Client: The target is glutaminase from Leucobacter komagatae.

Target sequence: MNAVSNAVREAGEQLRTAGVVPEALAEFVPERRKLLIRRRATMLPLGTVWRLGSLMVGADLGAPPALFVVGRATRAAARLHPGNQSVSREERRDVAAAALHGGFPEGTPVNYDALQIGLDEATLGSLSPELPIGFADGELRVRWRVGAPLAGAPTLSAYLRERADLLANPPQGAS

Starting minibinder: MTEEQYEEYRKELRPIARKFRASGATGEGLAQADQDLFEVLQKFFPDDDPKDYQKALRMMRELA

Here is the predicted structure of the unmutated complex.
């Protein structure tokens, strides 16, 4: 197992040991027609993840390490008042309804449109420059915020470790 | 930065630390707190240095 896969596995083990509840991962399937039948938009379950900043780590027990770039998220909900809403609001309601139709309980957060990052060296060597993860200074690094340079950014291992700790042990802060 | 700027920075971090705590350790809640933190950091740290982000996380754990 390479160093990247080890970093992903270690973050997942930390979160599981801490008892952090993972979130749903799904494929959004838009409304479609087939043989004169209208099929409602839905979500196909793809397992579970922990959201670690701009990345996600697979949480399915016994699965190999899996790494994703965060996509979009919704909460499963029924459409109660369709009507003359903005296009973007109607789209959000359609996606929430698709999650409910896909079998996710109402109120469940569902991650979709995520991009899985293969952990083999060929894939890691050819990451799109637009992604939050990429090589700089001989190491795989994660932009600490959108638009930040990769040079000087935390390594993947450091990023995942800090984000997992934050998720498991949020700051207490002053009262 | 000046002492006054540092005190203002600490004041802005306090509600962010509370938002991290109130998130209930959910990825969604932490994402919102994270965005608020990025905005504060851009305001006070023009060098855009990830070390300042790490220091802010540590400071928020220690804020009384």
């Amino acid at each position: 197992m390479n160093a990247v896969s080890n970093a992903v596995r270690e973050a997942g083990e930390q979160l599981r040991t801490a008892g952090v509840v993972p979130e749903a991962l799904a494929e959004f399937v838009p409304e479609r027609r087939k043989l004169l039948i209208r099929r409602r938009a839905t979500m196909l379950p793809l397992g579970t993840v922990w959201r670690l900043g701009s990345l996600m780590v697979g949480a399915d027990l016994g699965a190999p390490p899996a790494l994703f770039v965060v996509g979009r998220a919704t909460r499963a909900a029924a459409r109660l008042h369709p009507g003359n809403q903005s296009v973007s609001r109607e789209e959000r309601r359609d996606v929430a309804a698709a999650a409910l139709h896909g079998g996710f309980p109402e109120g469940t957060p569902v991650n979709y449109d995520a991009l899985q990052i293969g952990l083999d060296e060929a894939t890691l060597g050819s990451l799109s420059p637009e992604l939050p993860i990429g090589f700089a200074d001989g190491e795989l690094r994660v932009r600490w915020r959108v638009g930040a340079p990769l040079a000087g950014a935390p390594t993947l291992s450091a990023y995942l470790r800090e984000r997992a700790d934050l998720l498991a042990n949020p700051p207490q802060g002053a009262s | 930065m000046t002492e006054e700027q540092y005190e203002e920075y600490r004041k802005e971090l306090r509600p962010i630390a509370r938002k991290f705590r109130a998130s209930g350790a959910t990825g969604e809640g932490l994402a919102q707190a994270d965005q608020d933190l990025f905005e504060v950091l851009q305001k006070f740290f023009p060098d855009d240095d990830p070390k300042d982000y790490q220091k802010a996380l540590r400071m928020m754990r220690e804020l009384a």

Consultant: Every structure and change in binding described here is predicted rather than measured.

Client: Does the binder mutation R14K tend to improve or spoil binding?

Consultant: It is predicted to do neither. In helix 1, R14 only grazes target A174, and lysine keeps the charge without finding a steady partner. Binder A25 also loses contact with target L167. The starting design remains the baseline.

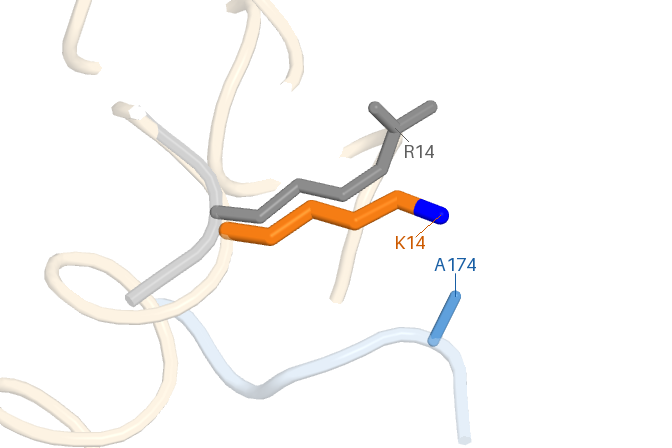
R14K beside target A174, with the old side chain gray, the new one orange and the target blue. Throughout, dashed lines are the polar contacts of just the one model drawn; the text goes by what most predictions agree on, which may be fewer bonds.

Client: Is the M59L candidate worth pursuing?

Consultant: Not for binding, which is predicted to stay about the same. Neither side chain at this helix 3 position engages the target, and binder A25 again leaves target L167 at no apparent cost. The baseline stays.

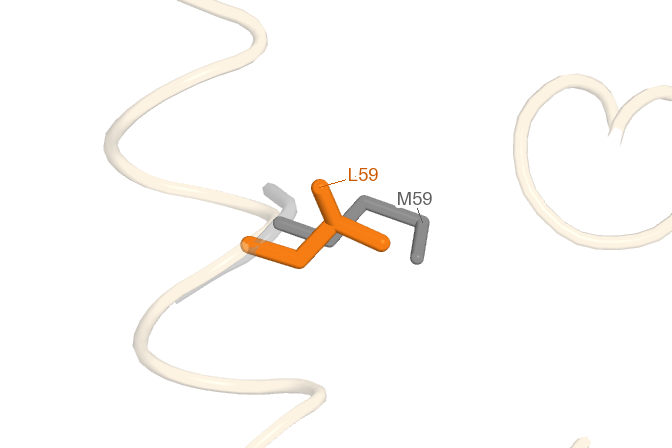
M59L, with no target residue near enough to draw.

Client: Do R21A and L57R improve complementarity at the interface?

Consultant: No, predicted binding is far worse, so both are dropped. In the baseline, R21 in helix 1 rests against target Q172, and L57 in helix 3 against target E162 and L166. The candidate cannot be placed reliably, so its contacts are unknown. Alanine may give up useful packing, or arginine may crowd position 57.

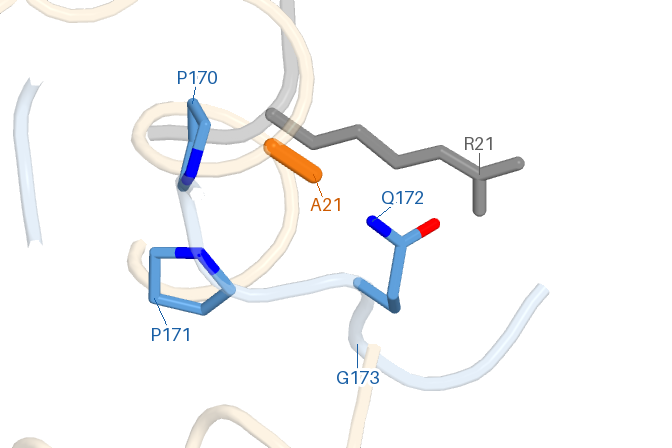
R21A overlaid on the baseline pose, near target P170, P171, Q172 and G173.

Client: Do D47G, K51Q and L57S together help or hurt?

Consultant: They greatly improve predicted binding, and this candidate becomes the baseline. In helix 3, Q51 hydrogen-bonds to the backbone of target G152, where lysine had no partner. S57 only brushes target R163 and L166, giving up leucine's packing, and loop position 47 has no lasting contact either way.

Elsewhere, binder F20 gains target L167, binder A25 moves from there to target P170, and binder P50 leaves target W144. The backbone hydrogen bond to target E23 passes from binder G27 to E28. A smaller residue at 57 may let the binder settle differently, but no single mutation can take the credit.

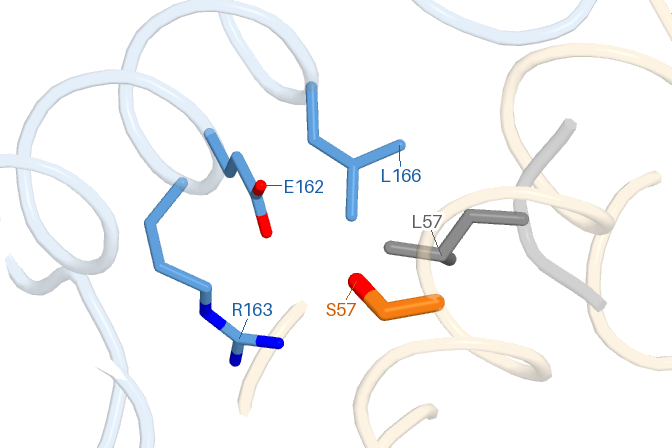
L57S with target E162, R163 and L166.

Client: Is a candidate with Q54K, L63V and A64I worth pursuing?

Consultant: No, it is expected to bind worse, and the baseline holds. In helix 3, Q54 lies against target P154 and L63 grazes target P171, and both contacts disappear. The terminal residue meets P171 as either alanine or isoleucine. Binder R58 also loses its salt bridge to target E162, and binder P50 leaves target P149, so several losses may add up.

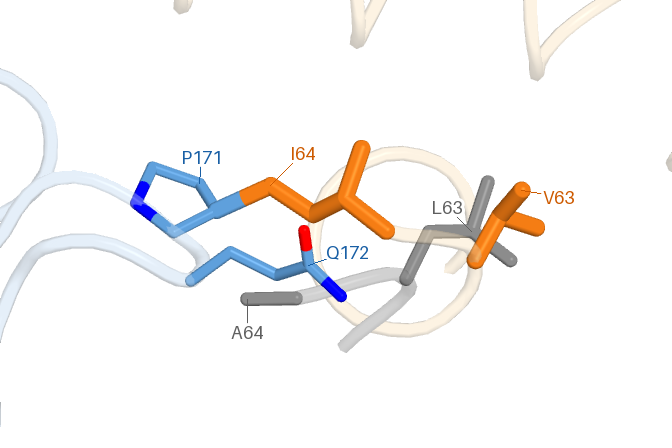
A64I and L63V near target P171 and Q172, with the old binder overlaid on the new pose.

Client: Do F38Y and Q51P make a better fit?

Consultant: No, modelled binding worsens, so the candidate is set aside. Either ring at position 38 in helix 2 sits against target W144 and R145. P51 reaches W144 but cannot donate glutamine's hydrogen bond to target G152, a plausible cost. Binder D48 loses its salt bridge to R145 and binder P50 leaves target G152 and A153, although binder S57 gains a hydrogen bond to target E162.

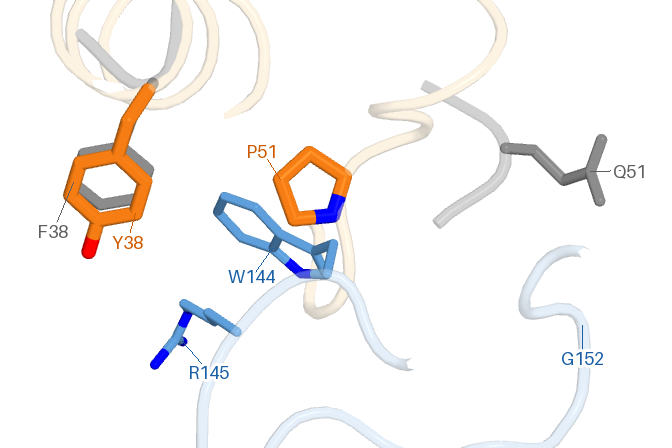
F38Y and Q51P with target W144, R145 and G152.

Client: Does F38Y paired with R61K tend to improve or spoil binding?

Consultant: It improves predicted binding, and both mutations join the baseline. In helix 3, R61 simply leans on target L166. Lysine keeps that contact, forms a salt bridge with target D165, and lies against target N169 while hydrogen-bonding to its backbone. Y38 keeps target R145 but loses W144 here, and binder R21 gains target G173. Lysine's shorter reach may suit those polar partners, though its effect is not isolated.

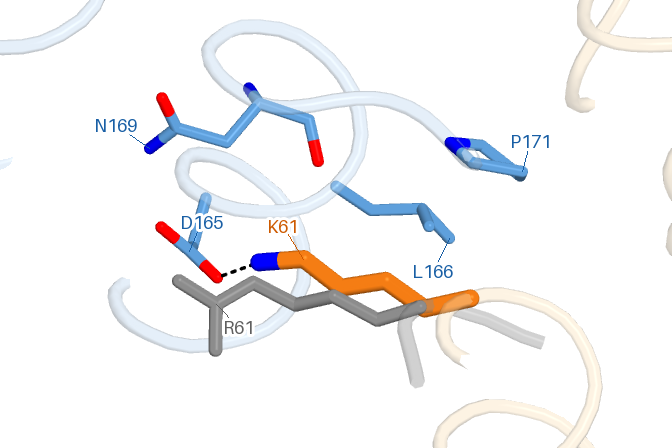
R61K with target D165, L166, N169 and P171.

Client: Is the combination of A25T, E28K and M60I worth keeping?

Consultant: No, it is predicted to bind far worse, with no dependable bound arrangement. In the baseline, loop residue A25 touches target P170, M60 in helix 3 touches target L166, and E28 in helix 2 pairs with target R75 while its backbone bonds to target E23. Reversing that charge could repel R75, but the other mutations may contribute.

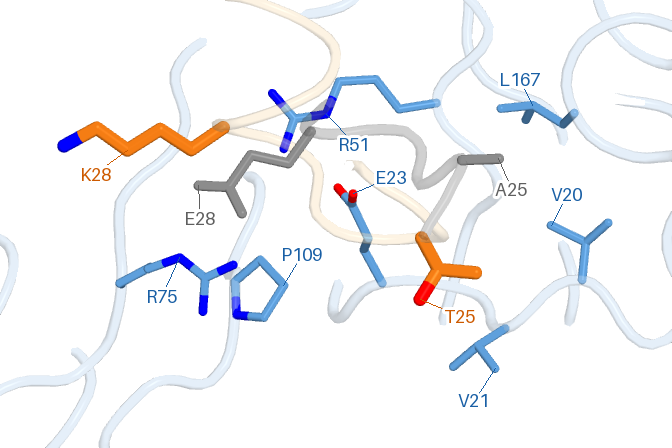
E28K and A25T overlaid on the baseline pose, near target residues including E23, R51, R75 and L167.

Client: Do A17I, P50L and R58K improve complementarity?

Consultant: No, computed binding worsens, and the baseline stands. In helix 3, P50 nestles against target loop residues P149, G152 and A153, whereas leucine contacts target W144 instead. K58 loses arginine's salt bridge to target E162, which pairs with binder K61. Position 17 in helix 1 skims target P171 either way. Binder Q51 also loses its hydrogen bond, and binder L30 and M60 leave target L166. A looser hold on the target loop may be part of the cost.

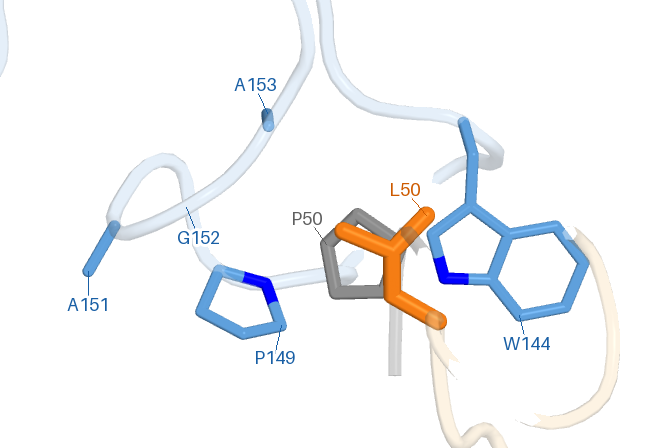
P50L with target W144, P149, A151, G152 and A153.

Client: Does A17G help or hurt binding?

Consultant: It helps in the prediction and is carried into the baseline. The contacts do not explain why. Glycine, like alanine, only skims target P171, while binder R21, L30 and D48 lose contacts with target G173, L166 and R145, respectively.

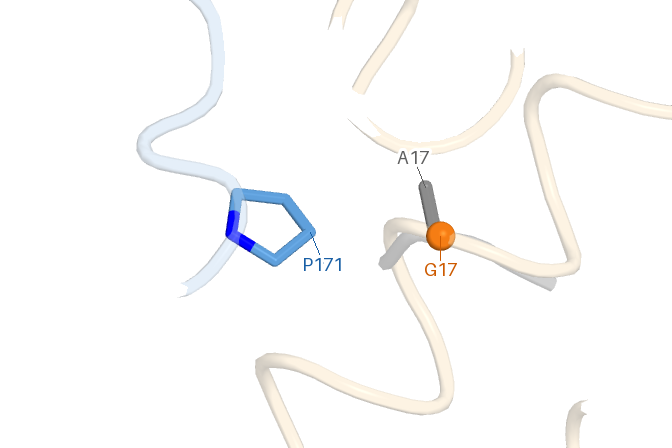
A17G beside target P171.

Client: Is Y53K worth pursuing?

Consultant: No, it is expected to bind worse, so tyrosine stays. From helix 3, Y53 lies against target W144 and hydrogen-bonds to target R163. Lysine still reaches W144 but replaces that bond with a positive charge near the arginine, which probably repels it. Binder D48 also leaves target P149.

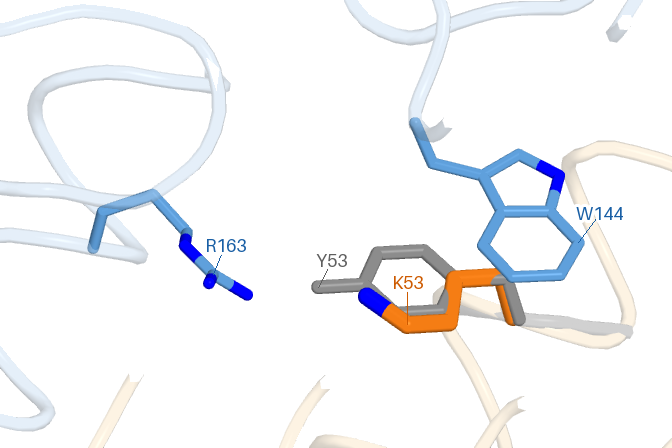
Y53K with target W144 and R163.

Client: Does F20M improve the fit?

Consultant: No, predicted binding is far worse, and phenylalanine stays. F20 in helix 1 spans target L166, L167 and P171, while methionine keeps only P171. The broad ring apparently covers this hydrophobic patch better than a flexible chain. New contacts from binder A25 to L167 and binder L30 to L166 do not compensate.

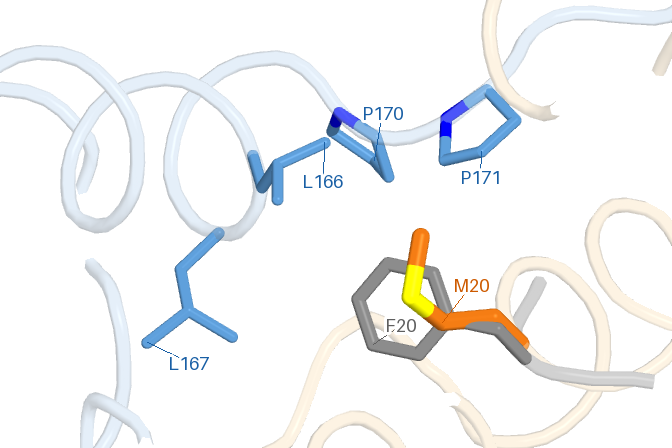
F20M with target L166, L167, P170 and P171.

Client: Do E3P and Y53K together tend to improve or spoil binding?

Consultant: They are predicted to spoil it, so neither is kept. Position 3 in helix 1 has no steady partner before or after. K53 again keeps target W144 but trades a hydrogen bond for a like charge beside target R163, and binder F20 loses target L166. Since Y53K is unfavorable alone, it is the likelier cause.

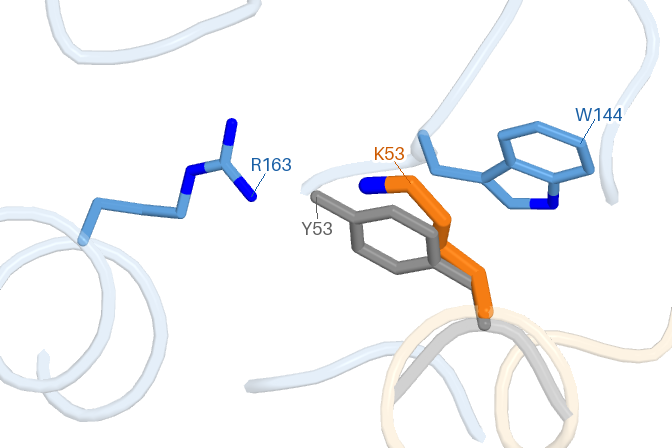
Y53K beside target W144 and R163.

Client: Is a candidate with D34E, Q54E and S57L worth taking forward?

Consultant: No, its modelled binding is far worse. In helix 2, E34 preserves aspartate's salt bridge to target R163, but with a longer side chain. E54 loses target P154, and L57 brushes target E162 instead of R163 and L166. Despite some gains elsewhere, binder R58 loses its salt bridge, K61 its hydrogen bond, and L30 its contact with target L52. Added bulk at 34 or 57 may shift the helices.

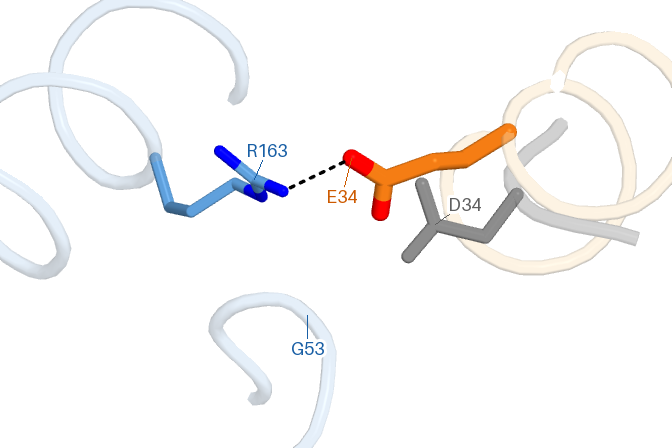
D34E with target G53 and R163.

Client: Do R14K, A31Q and D34E improve complementarity?

Consultant: No, predicted binding falls sharply, and the baseline is unchanged. There, R14 has no stable contact, A31 in helix 2 grazes target R51, and D34 pairs with target R163. Longer side chains at 31 and 34 may not fit, but the candidate's placement is too uncertain to tell.

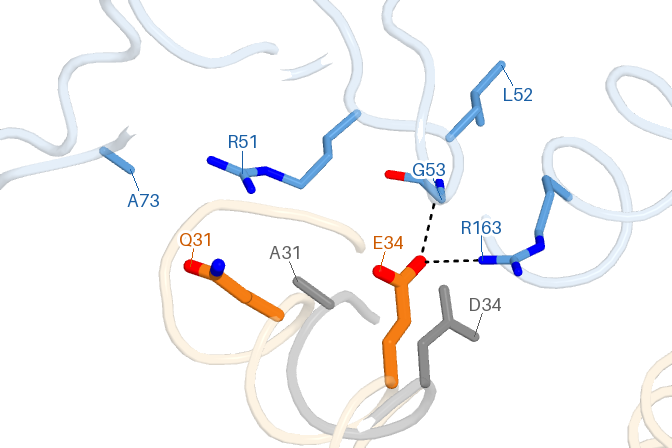
D34E and A31Q with target R51, L52, G53, A73 and R163.

Client: Do R14K, D34E and Y53K help or hurt?

Consultant: They hurt predicted binding badly, and none is kept. No trustworthy complex emerges. Binder D34 and Y53 both hold target R163 in the baseline, so altering both plausibly disrupts that site. R14K made little difference alone on the starting design.

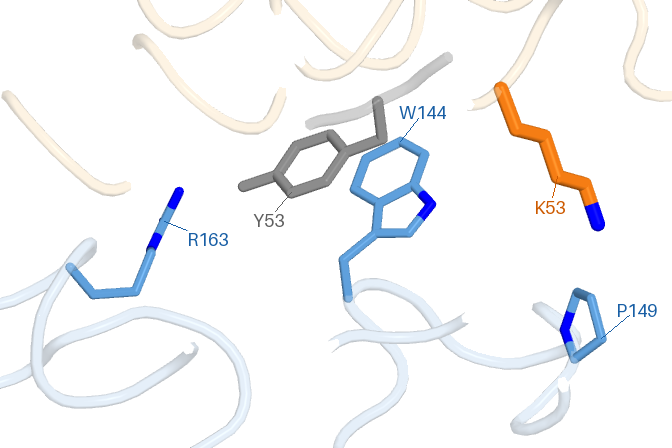
Y53K overlaid on the baseline pose, with target W144, P149 and R163.

Client: Which design is best overall?

Consultant: The one carrying A17G, F38Y, D47G, K51Q, L57S and R61K. It is predicted to bind far better than the start, with a confidently modelled interface.

Final sequence: MTEEQYEEYRKELRPIGRKFRASGATGEGLAQADQDLYEVLQKFFPGDDPQDYQKASRMMKELA

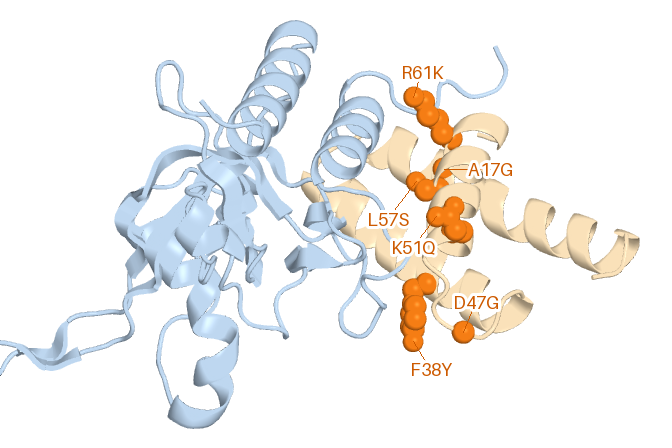
The final complex, with the target pale blue, the binder pale orange and side chains that differ from the start as orange spheres.

Client: What does this target want from a binder?

Consultant: The predictions most clearly favor phenylalanine at binder position 20, covering target L166, L167 and P171, and tyrosine at 53, meeting target W144 and R163. They also prefer glycine to alanine at 17, for reasons that remain unclear.

With less certainty, because the mutations come in groups, they favor matched charges: binder E28 and D34 facing target R75 and R163, and binder R58 and K61 facing target E162 and D165. The same goes for binder P50 and Q51 against the target loop around G152, binder Q54 on target P154, and a small residue at 57. Position 38 keeps an aromatic ring by target W144 and R145 in the best design.

The predictions argue against methionine at 20 and a positive charge at 53 and, more tentatively, against reversing the charge at 28 or lengthening the side chains at 34 and 57.